Designing a minibinder for a PaaI family thioesterase

The target is a PaaI family thioesterase from Alphaproteobacteria: MSETLTRGEQLEGFLARVPIVQTLGMHCDIKGDDMTAVLPYQDKLIGNFTIKALHGGAIGTFLEMTAMAQLFIVADVERPPRTINITVDYLRQGRAEDLYARATVVKLGRRMASVRAEAWQSERDKPVAALLGHFLLGRD

The starting design is a minibinder of 77 residues: HRAGPVLRTLVRVIVVPPDEPSRALDVVDELIDELASGRLNRGERVRVDIVFLYRPRRIDGRPRVVIRLTASIRRLR

Predicted structure:
């Protein structure tokens, strides 16, 4: 008899099947029904060393993975969804600090979902970037 | 409120194996760096649209993902 995994452990296992999650070094904290994704700062995440700005690709991918994590929670998917498209608005420069994100599933269909996400650093109401994504779900 | 006028646009198309996501990440950085080299004016933002097409490719029969990246400078409204 195997031990029952916590919700957080289940999410960690799900994200482990998405290779870029390990490359980024991101993780997700679940508190009740809320999930907050965290991208701890690392020097490798800096894209512009003159102004010490986070890589735009790292921010965008972090938001994409945050959206997938939210779909795992909301839609109980067994396989990682496939990204159809994402639109990322870069609103403020990402500083050399930890980055946080949350996502909201805007529409959940049988085979497709739409998700919004925002990333922030010091002030939740001043996001660094925002994403709208559309995903193919891995269920019949 | 709708997206403002597009001031500048760059497009890249890449073809990658489905398990090599870091290539797209690098291309996003390159596009943003190229756009930002001229510095953004007040009220301007960068938007990146990424579209994924999951299609078999003929070359070796292995799955490929065609990724189209469109980076643009838009006026914030």
């Amino acid at each position: 008899m195997s031990e029952t995994l916590t919700r957080g452990e289940q999410l960690e296992g799900f994200l482990a099947r998405v290779p870029i999650v390990q490359t980024l070094g991101m993780h997700c904290d679940i508190k009740g029904d809320d999930m907050t994704a965290v991208l701890p700062y690392q020097d490798k995440l800096i894209g512009n060393f003159t102004i010490k700005a986070l890589h735009g690709g790292a921010i965008g991918t972090f938001l994409e993975m945050t959206a997938m994590a939210q779909l795992f929670i909301v839609a109980d998917v067994e396989r990682p969804p496939r990204t159809i498209n994402i639109t990322v608005d870069y609103l403020r420069q990402g500083r050399a600090e930890d980055l946080y994100a949350r996502a909201t599933v805007v529409k959940l269909g049988r085979r497709m979902a739409s998700v919004r996400a925002e990333a922030w650093q010091s002030e939740r109401d001043k996001p660094v970037a925002a994403l709208l994504g559309h995903f193919l779900l891995g269920r019949d | 409120h709708r997206a403002g006028p597009v001031l500048r646009t760059l497009v890249r198309v890449i073809v990658v194996p489905p398990d090599e996501p870091s290539r797209a990440l690098d291309v996003v950085d390159e596009l943003i760096d190229e756009l930002a080299s001229g510095r953004l004016n007040r009220g301007e933002r960068v938007r990146v649209d990424i579209v994924f097409l999951y299609r078999p490719r003929r070359i070796d029969g292995r799955p490929r993902v065609v990724i189209r990246l469109t980076a643009s400078i838009r006026r914030l409204r």

The site has two parts. A target strand running from Arg82 to Tyr90 pairs with the binder's second strand through backbone hydrogen bonds. Beside it, target Ile20, His55 and a helix beginning at Gly56 and Gly57 face the binder's first helix.

Every structure and outcome here is a computed view of the interface, not a laboratory measurement. Each candidate makes one or more swaps in the baseline, the best design so far, and is compared with it.

1. What happens with Val28Tyr in the binder's helix and Arg45Tyr in its loop? Result: predicted binding is about the same, and the baseline stays. Tyr28 extends the contact with target Gly57 to Gly60, while Tyr45 rests against target Asp89 and Leu91, which arginine only grazed. Helix contacts with target Ile20 and Ala58 disappear, perhaps offsetting these gains.

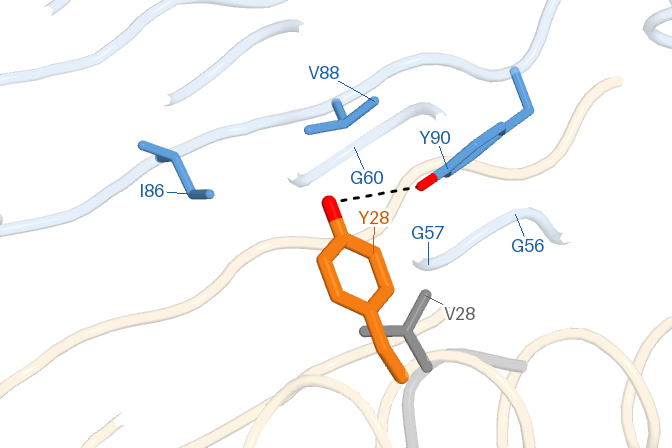
Val28Tyr, with the old side chain in gray, the new in orange, and target residues including Gly57 and Gly60 in blue. In every panel, a dashed line is a polar contact in that particular model; the text goes by what most predictions agree on, which may be fewer bonds.

2. How does Arg47Lys, in the binder's pairing strand, fare? Result: the swap is predicted to impair binding. Lysine keeps the salt bridge to target Asp89 but loses arginine's contact with target Thr87. The pose shifts, and target Tyr90 trades its backbone partner, binder Val46, for Val48. Positive charge alone seems insufficient here.

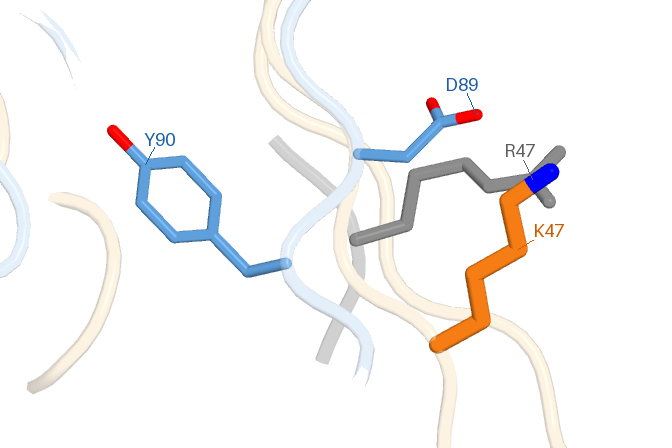
Arg47Lys near target Asp89 and Tyr90, with the old binder laid onto the new pose.

3. What about Pro21Val in the helix with Phe52Val in the strand? Result: this pair is expected to hurt. Val21 lacks proline's contact with target Ile20. Phe52 lay against target Thr83 and Ile84 and paired with the Ile84 backbone, whereas Val52 hardly reaches either. A loosened strand is a plausible cause, though the swaps are not separated.

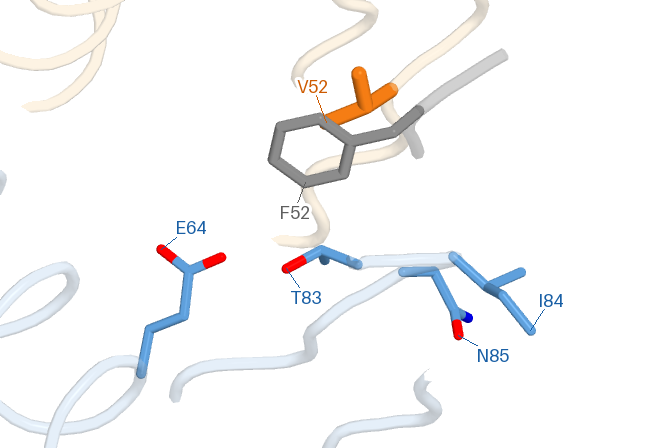
Phe52Val beside target Glu64, Thr83, Ile84 and Asn85.

4. Does Ile32Val, one carbon fewer in a helix side chain, matter? Result: it is predicted to impair binding. Isoleucine spans target Gly56 and Tyr90, but valine reaches only Tyr90. Other helix contacts, with target Ile20, Gly57 and Ala58, also go, suggesting that the longer side chain helps seat the helix.

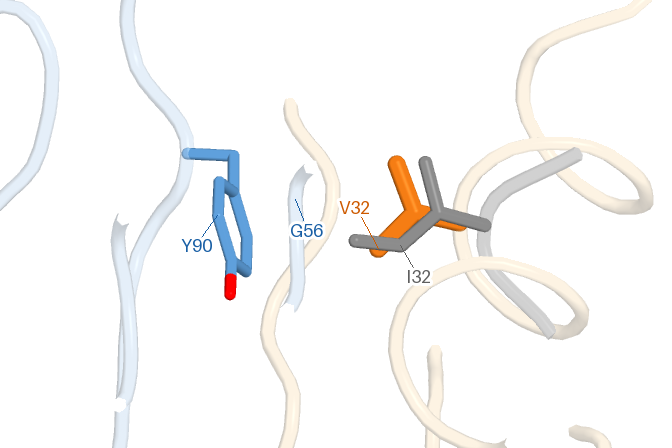
Ile32Val with target Gly56 and Tyr90.

5. What does Asp49Ser do in the strand? Result: little change in binding is expected, so aspartate stays. Serine preserves the hydrogen bond to target Thr87 while giving up the packing against it. A small polar group appears to suffice, with or without a negative charge.

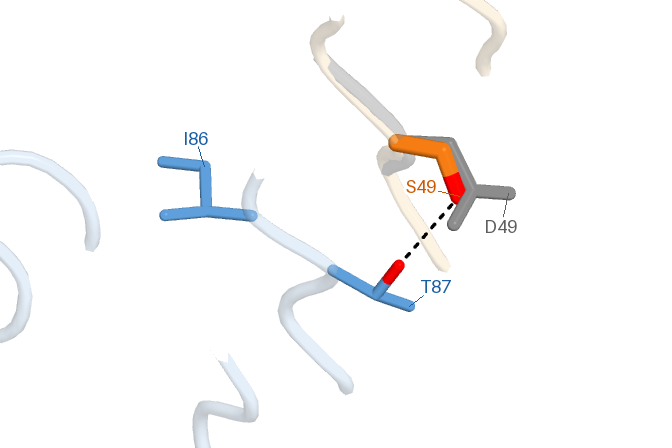
Asp49Ser next to target Ile86 and Thr87.

6. How do Ile32Leu in the helix and Arg47Met in the strand fare together? Result: they are predicted to impair binding severely. Leu32 still touches target Gly56 and Tyr90. Met47 lies against target Thr87 and Asp89 but cannot form arginine's salt bridge. Binder Leu25 and Phe52 also lose packing with target Ala58 and Ile84, respectively. The missing charge may contribute, as may leucine's different shape.

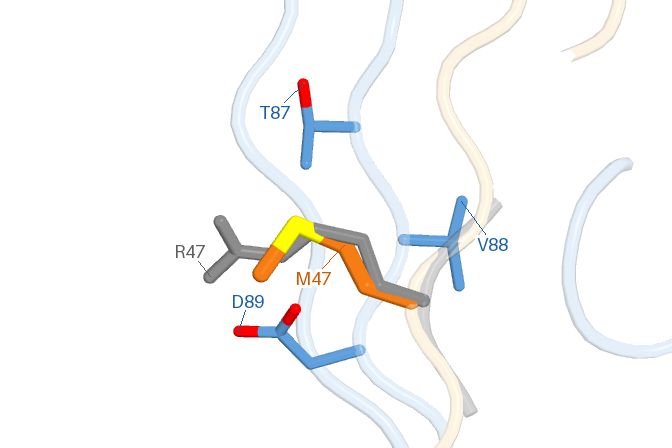
Arg47Met facing target Thr87, Val88 and Asp89.

7. What follows from Arg45His, in the loop just before the binder's pairing strand? Result: the swap is predicted to improve binding and enters the baseline. Arginine only skimmed target Asp89, Tyr90 and Leu91. Histidine settles against them and hydrogen bonds to Asp89, so its compact polar ring probably suits this corner. Binder Val28 also gains contact with target Tyr90, although some packing at target Ala58 and Thr83 is lost.

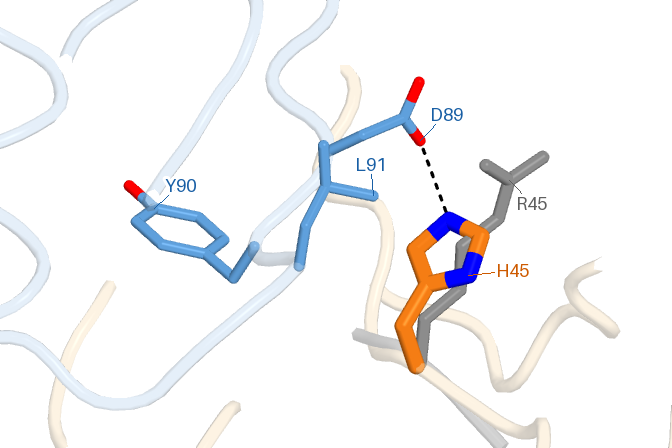
Arg45His alongside target Asp89, Tyr90 and Leu91.

8. What if the helix takes Pro21Val, Leu25Ala, Ser37Gln and Asn41Asp at once? Result: the set is expected to help, and all four swaps carry forward. Binder positions 21 and 37 have no lasting target contact in either design. Ala25 keeps leucine's contact with target Gly57 but not Thr61. Asp41 hydrogen bonds to the backbone of target Gln93, where asparagine had no stable partner, and binder Leu40 meets target Arg92. These gains may outweigh hydrogen bonds lost by binder Asp29 and His45, but no single swap can take the credit.

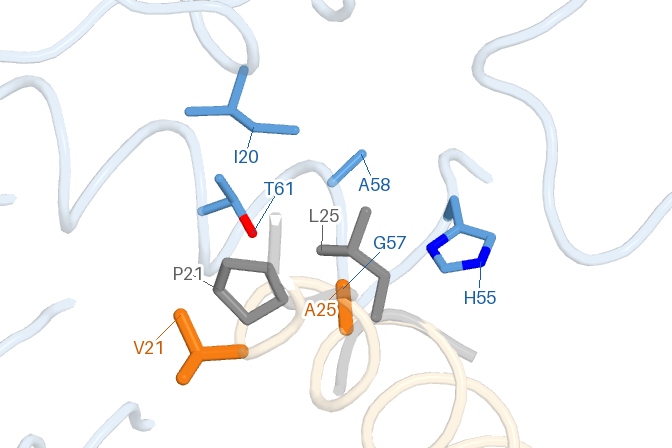
Leu25Ala and Pro21Val with target Ile20, His55, Gly57, Ala58 and Thr61.

9. How does Asp49Ser behave in this baseline? Result: it is again predicted to be neutral and is not kept. As before, the hydrogen bond to target Thr87 survives without aspartate's packing, which suggests that the packing contributes little.

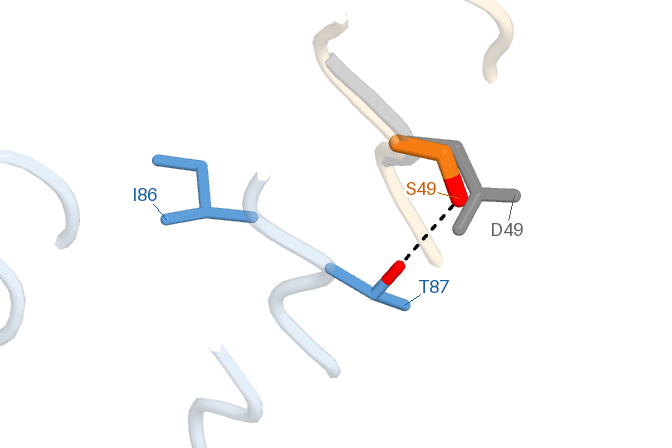
Asp49Ser opposite target Ile86 and Thr87.

10. What comes of Val28Lys in the helix and Val48Lys in the strand? Result: the lysines are expected to hurt. Position 28 leaves target Gly57 and Tyr90 to touch Ile86, hydrogen bond to Thr61 and form a salt bridge with Glu64. Lys48 retains valine's backbone pairing with target Val88 and its contact with Tyr90. The pose shifts and the helix contacts rearrange. Burying charges where valines sat may cost more than the new bonds return.

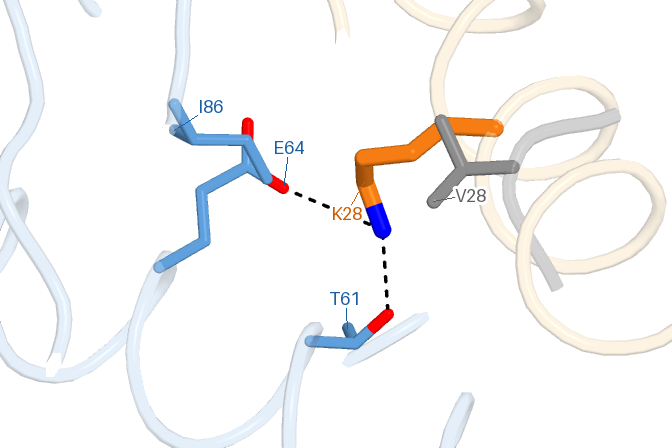
Val28Lys near target Thr61, Glu64 and Ile86, with the old binder laid onto the new pose.

11. Does Ile50Val in the strand make a difference? Result: predicted binding holds steady, and isoleucine stays. Both residues pair with the backbone of target Ile86 and nestle against it, so the extra carbon seems dispensable.

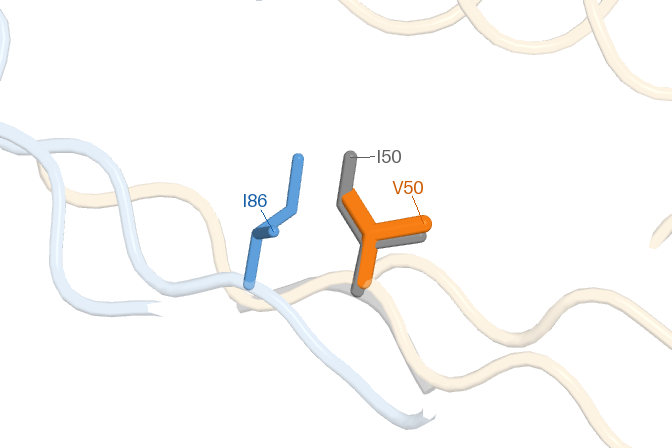
Ile50Val with target Ile86.

12. What about Val51Met, one step along the strand? Result: it is expected neither to help nor to hurt, and is set aside. Valine only brushes target Ile84 and Asn85, while the longer methionine lies against Asn85. A greasy contact with this polar residue apparently adds little.

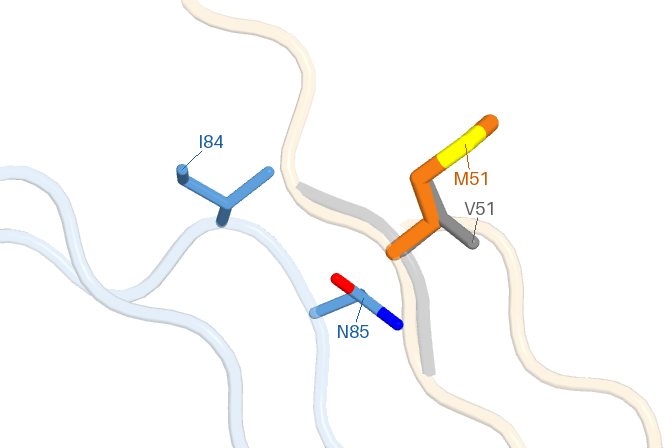
Val51Met beside target Ile84 and Asn85.

13. How does Ile50Leu, which moves the side chain's branch point, compare? Result: binding is predicted to stay much the same, as does the baseline. Leucine keeps both the backbone pairing and the packing with target Ile86. This position seems to accept several aliphatic shapes.

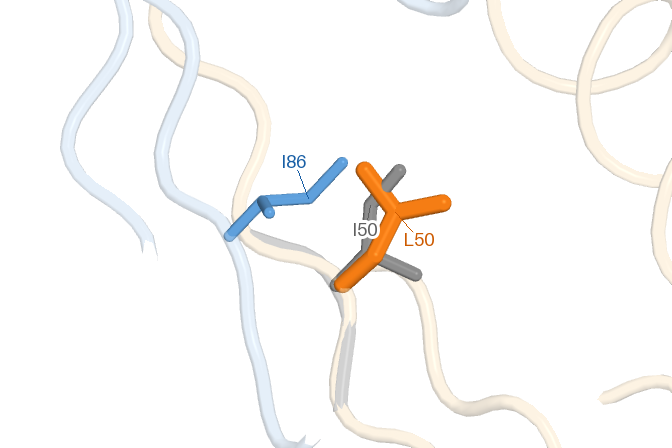
Ile50Leu next to target Ile86.

14. What does Val46Tyr do at the start of the strand? Result: it is predicted to improve binding and joins the baseline. Tyrosine makes the same backbone bond to target Tyr90 as valine, so its own contacts do not explain the gain. The pose shifts, however: binder Val21 meets target Arg82, while binder Ala25 and Val28 leave target Gly57 for Ile20 and Thr61, respectively. The benefit may come from this reseating.

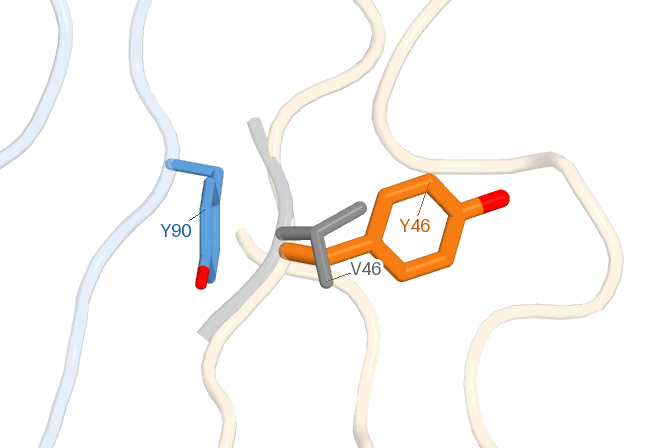
Val46Tyr with target Tyr90.

15. What happens with Arg23Met in the helix and Glu44Tyr in the loop? Result: no real change in binding is expected, and neither swap is kept. Met23 loses arginine's glancing contact with target Pro19. Tyr44 grazes target Tyr90, as glutamate did, and also Leu91. Both positions seem too peripheral to matter much.

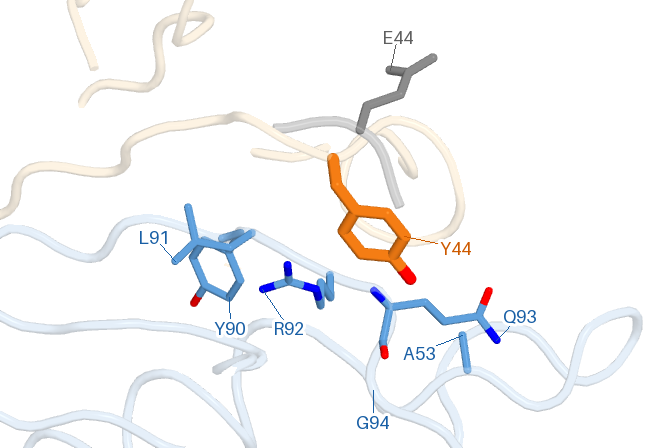
Glu44Tyr near target residues including Tyr90, Leu91, Arg92 and Gln93.

16. How does Asp29Phe in the helix fare alongside Tyr46Val, which restores the strand's valine? Result: the pair is predicted to improve binding, and both swaps carry forward. Asp29 touched target Gly57 and hydrogen bonded to the Ala58 backbone. Phe29 spreads across target Ile20, His55, Gly57, Ala58 and Thr61, where small residues plausibly leave room for a flat ring. Val46 keeps the backbone bond to target Tyr90 and adds packing against it, while binder Gln37 reaches target His55 and Gly56. The ring is a tempting explanation, but it is not tested alone.

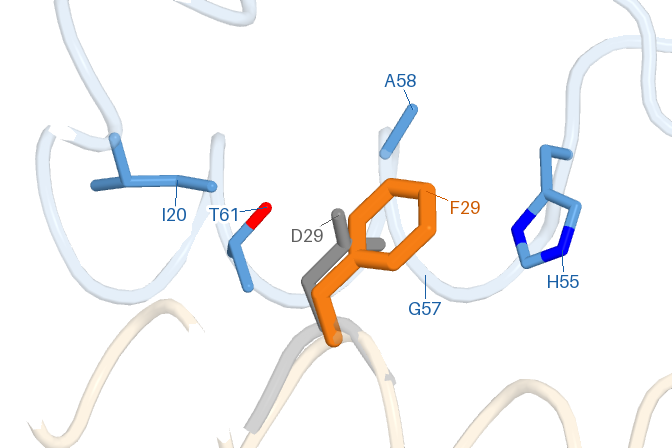
Asp29Phe among target Ile20, His55, Gly57, Ala58 and Thr61.

17. What do Val48Gln and Asp49Asn do in the middle of the strand? Result: together they are expected to hurt. Gln48 keeps the backbone bond to target Val88 but loses valine's contact with Tyr90. Asn49 still hydrogen bonds to target Thr87, without aspartate's packing. Serine at position 49 sheds that packing harmlessly, so position 48 is the likelier cause, though this is unproven.

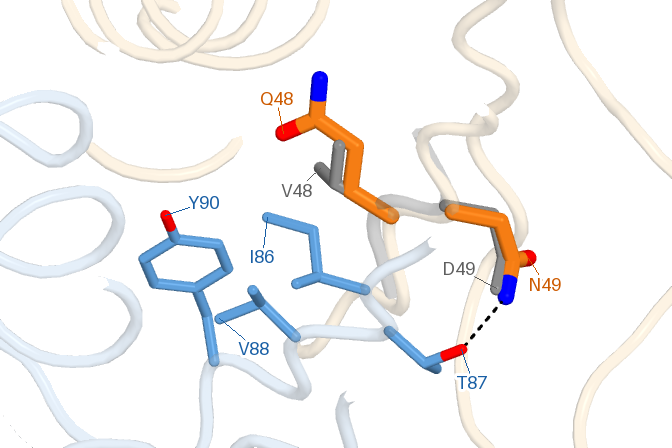
Val48Gln and Asp49Asn facing target Ile86, Thr87, Val88 and Tyr90.

18. Does Val21Gln in the helix change anything? Result: predicted binding is about level, and valine stays. Glutamine replaces packing against target Arg82 with a hydrogen bond to it, while binder Leu40 loses its backbone hydrogen bond to target Gln93. Either way of meeting the arginine appears acceptable.

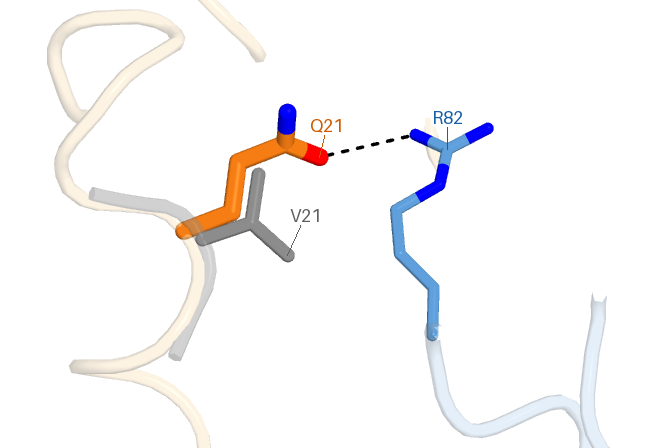
Val21Gln beside target Arg82.

The best design overall is candidate 16: HRAGPVLRTLVRVIVVPPDEVSRAADVVFELIDELAQGRLDRGEHVRVDIVFLYRPRRIDGRPRVVIRLTASIRRLR

It differs from the start by Pro21Val, Leu25Ala, Asp29Phe, Ser37Gln, Asn41Asp and Arg45His. It is predicted to bind far better, and its interface is modelled with confidence.

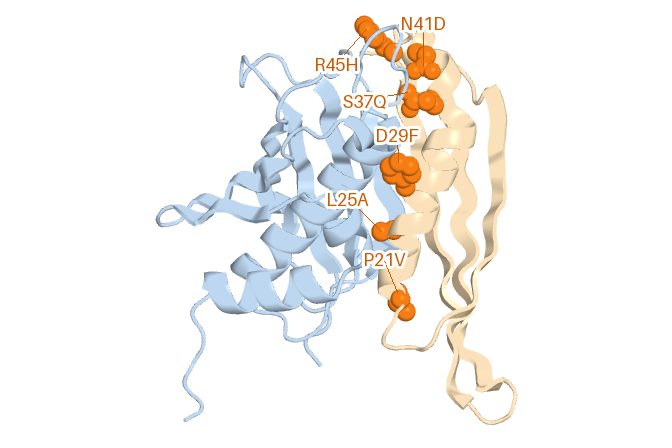
The whole final complex, with the target in pale blue, the binder in pale orange and the side chains that differ from the start as orange spheres.

For this target, the predictions favor a binder strand whose positions 46, 48, 50 and 52 pair with the backbone of target Tyr90, Val88, Ile86 and Ile84. Along it, they favor arginine at 47 opposite target Asp89, a nonpolar valine at 48 against target Tyr90, and phenylalanine at 52 over target Thr83 and Ile84. Binder position 49 accepts aspartate or serine, and position 50 takes isoleucine, valine or leucine. In the adjoining loop, histidine is favored at 45, next to target Leu91.

On the binder's helix, the predictions favor isoleucine at 32 and an uncharged residue at 28. They also favor, as parts of combined swaps, an aromatic ring at 29 over the patch around target Gly57, and polar residues at 37 and 41 that reach target His55 and Asn48.

The predictions disfavor shortening binder Ile32 or replacing Arg47, even with lysine. On the less direct evidence of paired swaps, they also argue against shrinking Phe52, putting lysine at 28, or putting lysine or glutamine at 48.